# Nanobody substitutions against a Brucella UbiC-associated domain

A binder at this site must satisfy different chemistries side by side: a strand whose backbone offers hydrogen bonds, a loop bearing aromatic rings, and a helix that mixes hydrocarbon with charge. The target is a UbiC transcription regulator-associated domain-containing protein from *Brucella intermedia*, and the binder is a nanobody. Structures and outcomes alike come from prediction, and nothing here is measured.

Target sequence: MRRRLGLPEGEILVHMRAVHYGNGQPFQLEDRWVNLRASPELEKADFWQLNANEWLVRNAPYLRADLTFSAENANRRDARLLQTEPGQALLIMHRTTWNALGPITTARVAFQPGHLVSTEKAANRG

Starting nanobody: QVQLVESGGGLVQPGRSLRLSCAASGYPGYLIYMAWYRQAPGKQRELVASIIGDTLTKYADSVKGRFTISRDNGKNTVYLQMNSLKPEDTAVYYCNVGSKSYWGQGTQVTVSS

Predicted starting complex, target first:
């Protein structure tokens, strides 16, 4: 992961693997690394009732964000966590953000089969 | 409301191991911070170990190298693997999720011959 982000080997990355549920069903897997040097308040954060993305948006503002969508066939781990079959087509989103100190966070998000992403209003930049 | 249920405590001989678990329920998202505290008779409750995300761990000096905190992926369940137990590890062990108001009932760990 450090090499993929162009980071020195000494950088501390915090790994988070979350399953997000809607109506009792898993709809999203989030595999996230957070660069501790670029978000130094992470160790002192009150995470009660905040998810990682909410905390990062509020406490580690970014100068740049890259967003990539791709398709992948579900591997065994993703299929088990999403309660689906291996080989199902998944929409995958990769998001990486940077500030002046470098990469802040990078995440792979796998959506449940049949998930749709649509654009409906140009004013809502999501 | 969030509910915390600790388990895995018991009476063991010095040098033995125990594995504690804590399940957090009633919270619909991923709990970023999870921790173990302990309280011995006549002492203040003290932090034993904490984890942020899956990987950022901290330990009290008295347990470093003997205890390991970990968690289940996709679940709000935290574990404490306690190896090389000593009589001074005797306490009620509590898990916590960053709230100062919510504590489980605790699980008793007793290390005695």
């Amino acid at each position: 992961m450090r090499r993929r982000l162009g980071l020195p080997e000494g950088e501390i990355l915090v790994h988070m693997r979350a399953v997000h549920y809607g109506n009792g069903q898993p709809f999203q897997l989030e595999d996230r690394w957070v660069n501790l040097r670029a978000s130094p308040e992470l160790e002192k954060a009150d995470f009660w009732q905040l998810n990682a993305n909410e905390w990062l948006v509020r406490n580690a503002p970014y100068l740049r964000a890259d967003l990539t969508f791709s398709a992948e066939n579900a591997n065994r781990r993703d299929a088990r966590l999403l309660q689906t079959e291996p080989g199902q087509a998944l929409l995958i989103m990769h998001r990486t953000t940077w500030n002046a100190l470098g990469p802040i966070t990078t995440a792979r998000v796998a959506f449940q089969p049949g998930h749709l992403v649509s654009t409906e209003k140009a004013a809502n930049r999501g | 409301q969030v509910q915390l249920v600790e388990s895995g405590g018991g009476l063991v001989q010095p040098g033995r191991s125990l594995r504690l678990s804590c399940a957090a329920s009633g919270y619909p998202g991923y709990l970023i911070y999870m921790a173990w505290y302990r309280q011995a008779p006549g002492k203040q409750r003290e932090l034993v170990a904490s984890i942020i995300g899956d990987t950022l761990t901290k330990y009290a000096d008295s347990v470093k190298g003997r205890f390991t905190i970990s968690r289940d992926n996709g679940k709000n369940t935290v574990y404490l693997q306690m190896n090389s137990l000593k009589p001074e590890d005797t306490a009620v062990y509590y898990c916590n999720v960053g709230s100062k108001s919510y504590w489980g009932q605790g699980t008793q760990v007793t290390v005695s011959s």

Numbering is sequential along each chain rather than by antibody convention, and residues are the binder's unless assigned to the target. Each step is compared with the parent sequence, the best design up to that point.

## CDR1 and CDR2 across the site

Step 1 is Y30->W + I52->F. Y30 lies along target M16, R17 and A18, while I52 meets target L42, E43 and F47. The variant is expected to be a much weaker binder, and no reliable complex emerges. Both side chains grow, so crowding at either is plausible.

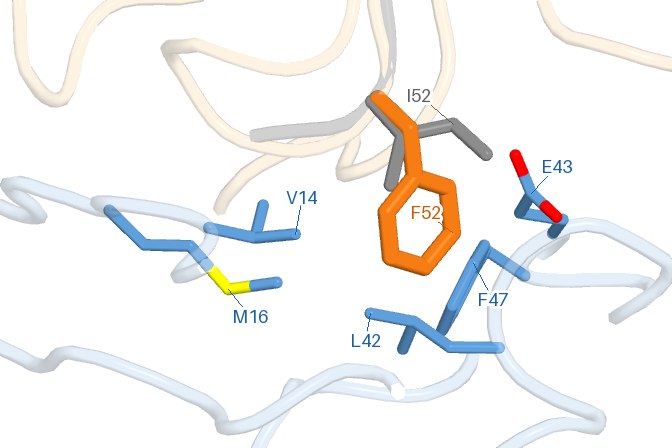
I52->F overlaid on the parent pose near target V14, L42, E43 and F47, with the old side chain gray, the new one orange and target residues blue. Only one of the repeated predictions is pictured each time, with dashes for its possible hydrogen bonds; the text goes by what most predictions agree on, which may be fewer bonds.

Step 2, Y33->L + S99->N, alters the CDR1 tyrosine touching target F47 and the CDR3 serine touching target W48. A weaker binder is expected. L33 only grazes target A45 and D46, N99 stays against target W48, and I32 loses target N51. Reduced packing may contribute, but the two substitutions cannot be separated.

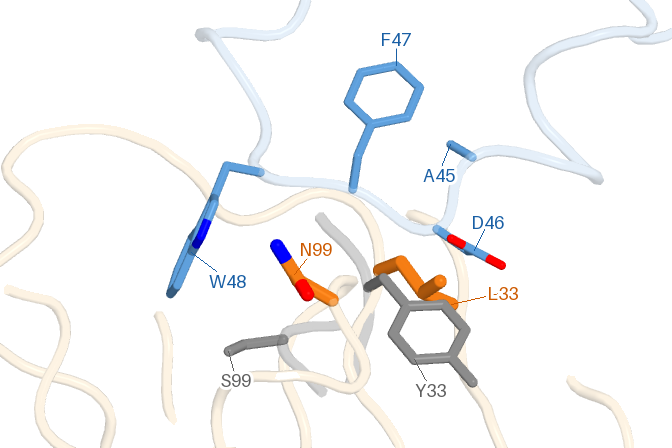
Y33->L + S99->N beside target A45, D46, F47 and W48.

Step 3, T57->I, changes a CDR2 residue with no persistent target contact. This is expected to be a weaker binder, and its placement on the target is uncertain. Contacts do not explain the loss.

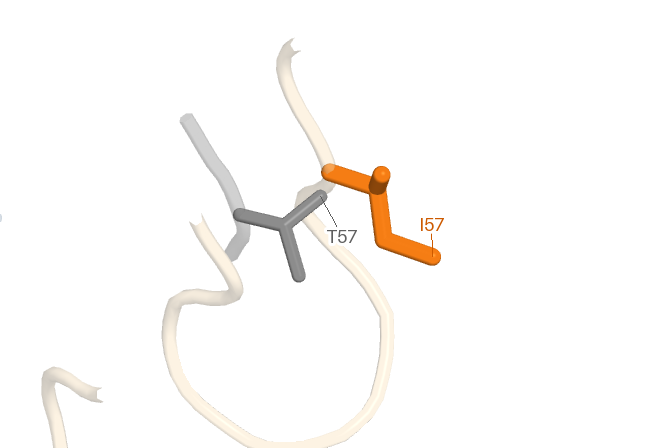
T57->I, with no target residue near enough to draw.

In step 4, L31->T + L56->D replaces one leucine resting on target W48 and another against target V14 and E43. The expected result is a much weaker binder, without a dependable binding geometry. Both positions lose hydrocarbon surface, and D56 might also be repelled by target E43.

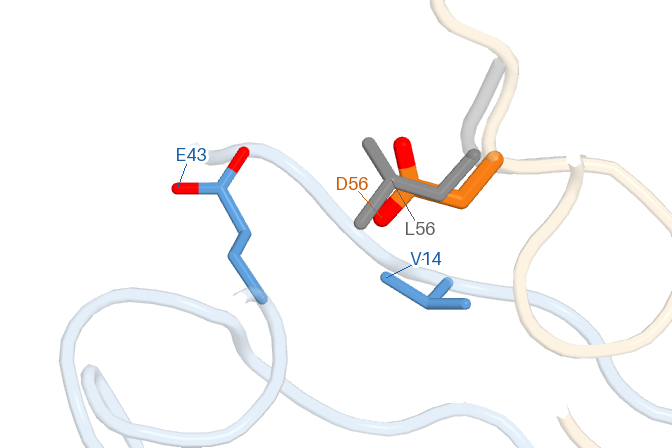
L56->D overlaid on the parent pose beside target V14 and E43.

Step 5, I52->Y + L56->F, makes both CDR2 neighbors of target E43 aromatic; I52 also touches target L42 and F47, and L56 touches target V14. The pair is expected to give a much weaker binder. No credible complex forms, perhaps because the space beside the helix is too tight for these rings.

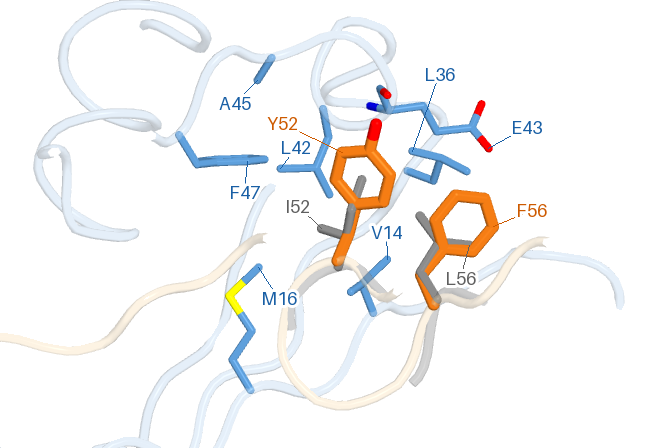
I52->Y + L56->F overlaid on the parent pose near target V14, L36, L42 and E43.

## The target strand and aromatic loop

Step 6 is T55->N + S99->A. T55 hydrogen-bonds to the backbone of target H15, and S99 touches target W48. The variant is expected to be a stronger binder and becomes the parent sequence. N55 bonds to the backbone of both target L13 and H15 and lies against target V14 and H15, while A99 merely brushes target W48. An amide can both donate and accept hydrogen bonds, which suits an exposed strand and may explain the gain, although N55 is not tested alone.

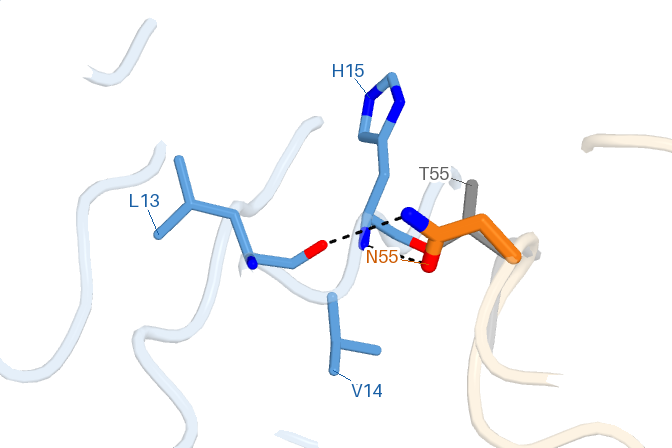
T55->N alongside target L13, V14 and H15.

Step 7, Y102->F, removes a hydroxyl from a CDR3 residue that has no lasting target contact in the current parent sequence. A stronger binder is expected, and F102 is carried forward. It too lacks a persistent contact, but L56 now reaches target L36. Any benefit appears indirect, and the contacts leave its cause unclear.

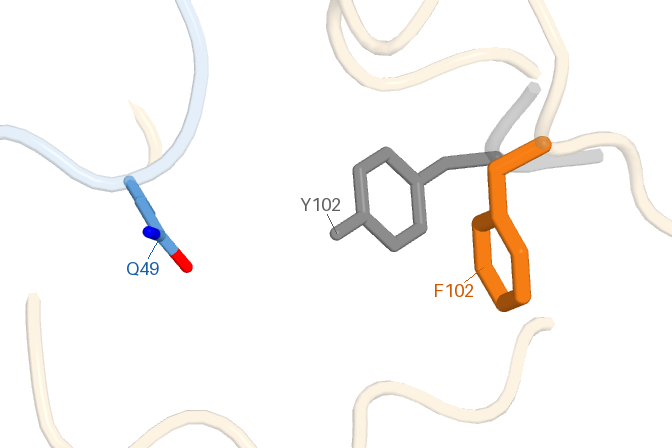
Y102->F near target Q49.

Step 8, Y33->R, exchanges the ring touching target F47 for a positive charge. This is expected to be an about equally strong binder, and the parent sequence stays. R33 holds no regular contact, Y27 gains a hydrogen bond to the backbone of target W48, and A99 moves from target W48 to D46. The tyrosine thus seems dispensable, which cautions against blaming its loss alone for step 2.

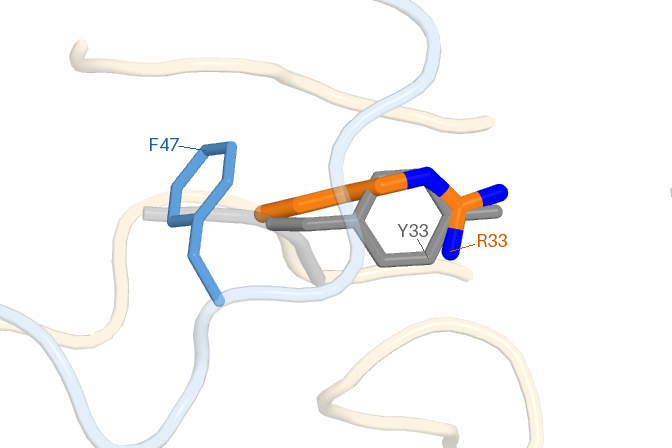
Y33->R beside target F47.

Step 9 is D54->S + G98->I. D54 lies against target H15 and M16, pairs backbone to backbone with target H15, and makes a salt bridge to target R17 and a hydrogen bond to its backbone. G98 skims target D46 and F47. The expectation is a much weaker binder, with no settled pose. Serine cannot form the salt bridge, and isoleucine may crowd the loop; either could be responsible.

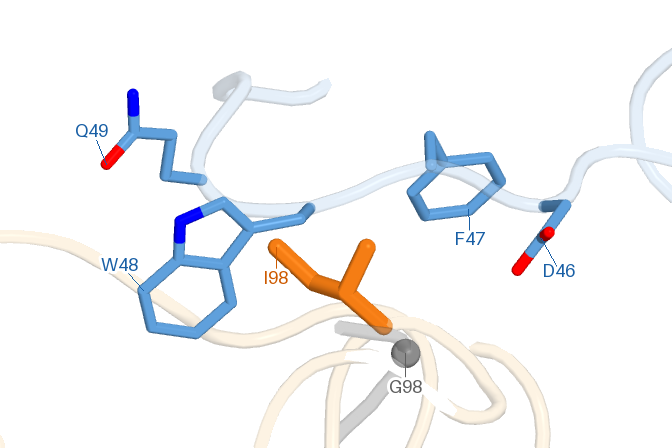
G98->I overlaid on the parent pose near target D46, F47, W48 and Q49.

Step 10, Y27->H + D54->G, removes the same aspartate from target H15 through R17, along with a tyrosine that touches target Q49 and bonds to its backbone. It is expected to yield a much weaker binder. H27 has no stable contact, and G54 retains only the backbone pairing with target H15. L56 also loses target L36, and framework N73 loses its hydrogen bond to target R17. The interface thins at both strand and loop, so the cost may be shared.

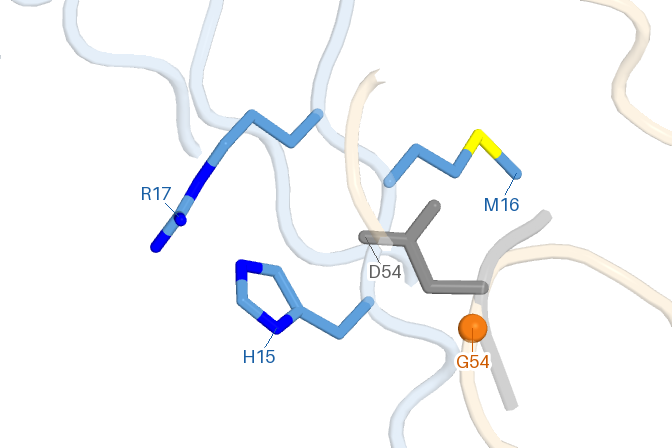
D54->G opposite target H15, M16 and R17.

## The helix face and its neighbors

Step 11 is L31->I + I52->L. By now L31 has no consistent contact, and I52 touches target L42 and E43. This variant is expected to be a stronger binder, so both substitutions enter the parent sequence. The pose shifts: L52 meets target V14 and E43, while I31 still lacks a consistent partner. Y27 now lies against target W48 and hydrogen-bonds to target D46 and the backbone of target F47. I32 gives up target A52, and L56 gives up target V14 and L36. Moving a methyl branch at each position may let CDR1 sit better on the loop, though neither change can be credited alone.

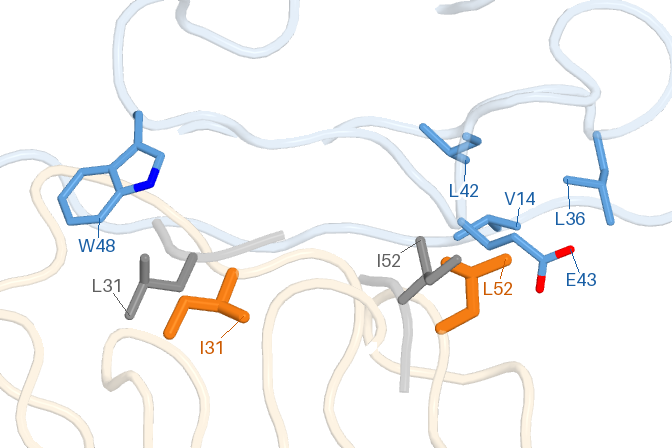
L31->I + I52->L with target V14, L36, L42, E43 and W48.

Step 12, I32->L + D54->Y, changes the isoleucine nestled against target L42, A45 and F47 and the aspartate paired with target R17. A much weaker binder is expected. L32 trades target A45 for M16, and L56 regains target V14. Y54 keeps the hydrogen bonds to the strand backbone and lies along target H15 through R17, but the salt bridge is gone. The new packing apparently fails to repay what is lost.

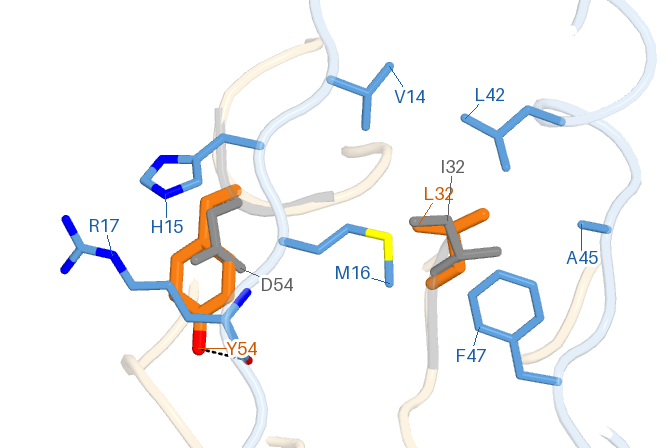
I32->L + D54->Y among target H15, M16, R17, L42, A45 and F47.

Step 13, Y27->L + F102->L, replaces two rings that now touch target W48; Y27 also contacts target F47 and hydrogen-bonds to the loop. The design is expected to be a much weaker binder. L27 keeps only target W48, and L102 disengages. P28, Y30 and I32 lose target W48, F47 and A45 respectively, despite gains elsewhere for I32, Y33 and L56. Leucine offers neither a flat face nor a hydroxyl, which probably loosens the hold on this loop.

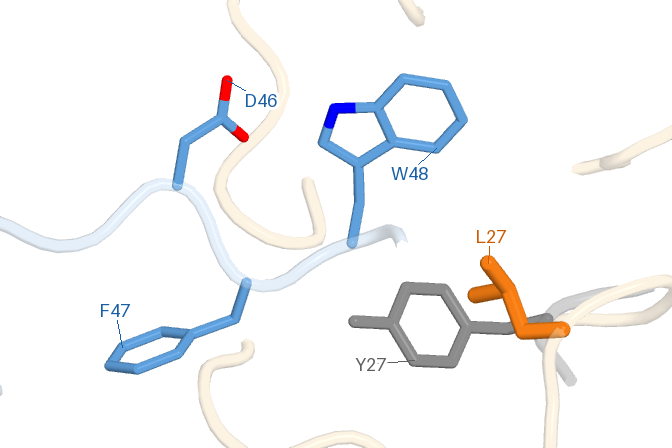
Y27->L beside target D46, F47 and W48.

In step 14, I32->W + G53->N enlarges the residue against target L42, A45 and F47 and a glycine that lightly touches target V14 and H15. The expected outcome is a much weaker binder, with no trustworthy pose. The indole may not fit, or asparagine may disturb the CDR2 turn.

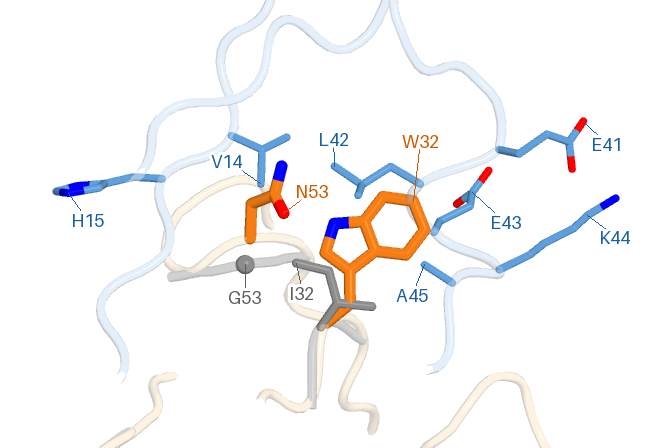
I32->W + G53->N overlaid on the parent pose near target V14, H15, L42, E43 and A45.

Step 15 is Y30->R + D54->F. Y30 spans target M16, R17, A18 and F47, and D54 bonds to target H15 and R17. This pair is expected to make a much weaker binder, and no convincing complex results. Removing an acid while adding a base plausibly turns attraction to target R17 into repulsion.

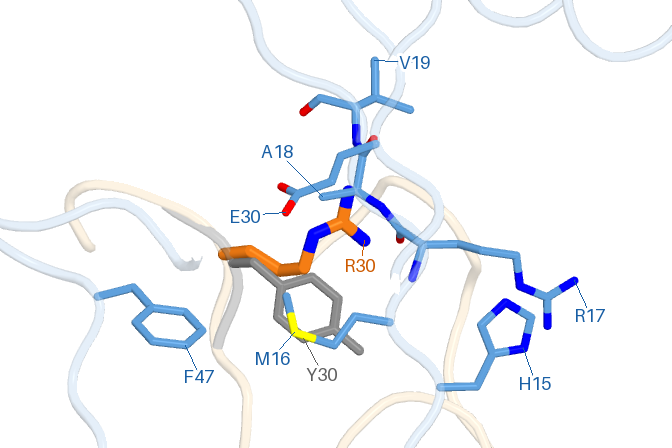
Y30->R overlaid on the parent pose near target M16, R17, A18 and F47.

Step 16, L52->M, alters only the leucine against target V14 and E43. The variant is expected to be a much weaker binder and finds no reliable pose. Methionine is also hydrophobic but is longer and unbranched, so shape seems to matter here, consistent with the aromatic variants of steps 1 and 5.

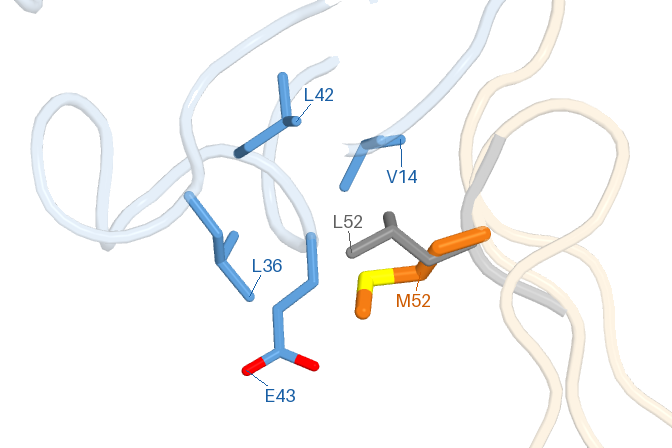
L52->M overlaid on the parent pose near target V14, L36, L42 and E43.

## Along the target strand

Step 17 makes D54->Y alone, at the residue engaging target H15, M16 and R17. A weaker binder is expected. Y54 keeps its contact and backbone pairing with target H15 but loses target M16 and R17, while Y27 gains a bond to the backbone of target W48. This supports a role for the carboxylate, and the larger loss in step 12 suggests that I32->L carries its own cost there.

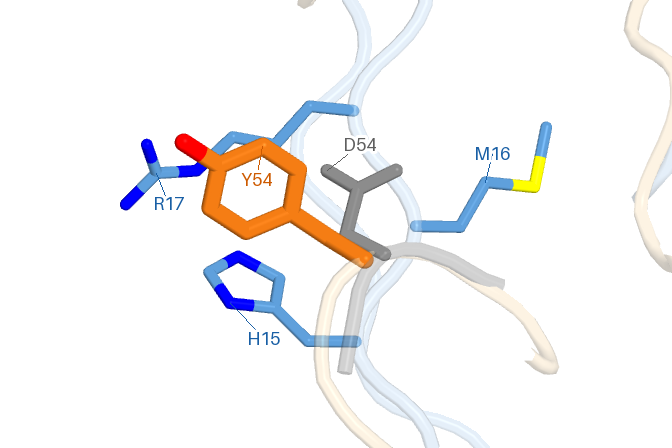
D54->Y opposite target H15, M16 and R17.

Step 18, G29->D, adds an acid where CDR1 just skirts target F47. It is expected to be a binder of similar strength and is not adopted. D29 touches and hydrogen-bonds to target H20 and bonds to the backbone of target Y21, while F102 loses target W48. These changes may offset each other.

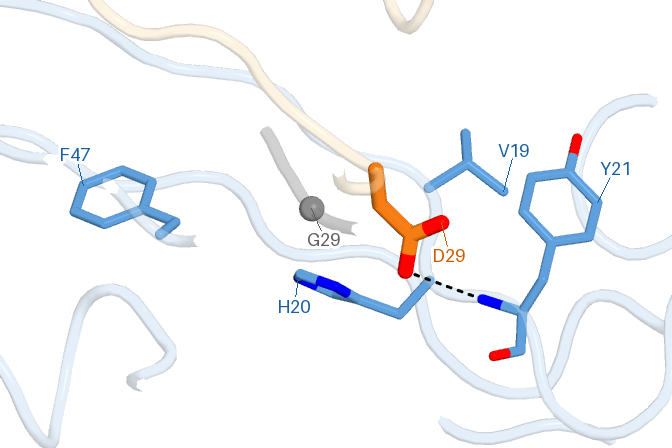
G29->D near target V19, H20, Y21 and F47.

## What the target favors

The best design comes from step 11 and carries L31->I + I52->L + T55->N + S99->A + Y102->F. It is expected to be a much stronger binder than the starting nanobody, and its interface is modelled with confidence.

Final nanobody: QVQLVESGGGLVQPGRSLRLSCAASGYPGYIIYMAWYRQAPGKQRELVASILGDNLTKYADSVKGRFTISRDNGKNTVYLQMNSLKPEDTAVYYCNVGAKSFWGQGTQVTVSS

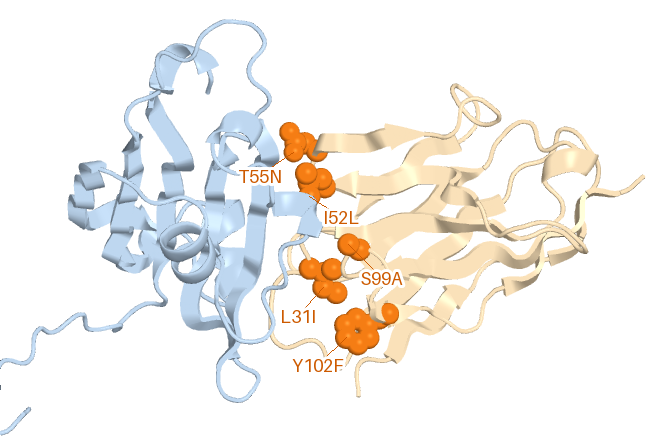
The whole final complex, with the target pale blue, the binder pale orange and side chains that differ from the start as orange spheres.

Along the target strand, the predictions favor an acid at binder position 54 for target R17 and an amide at 55 for the backbone of target L13 and H15, with Y30 covering target M16 through A18. Beside the helix, they favor branched aliphatic residues, as in I32 and L52. On the aromatic loop, they favor Y27, with its ring and hydroxyl, while V2, P28 and F102 also surround target W48. Positions 29 and 33 each tolerate a charged substitution without predicted gain.

The predictions disfavor removing the acid at 54, methionine at 52 and isoleucine at 57. On the less certain evidence of paired substitutions, they also argue against larger rings at 30, aromatics at 32, 52 or 56, an acid at 56, added bulk at 53 or 98, and leucines in place of the rings around target W48.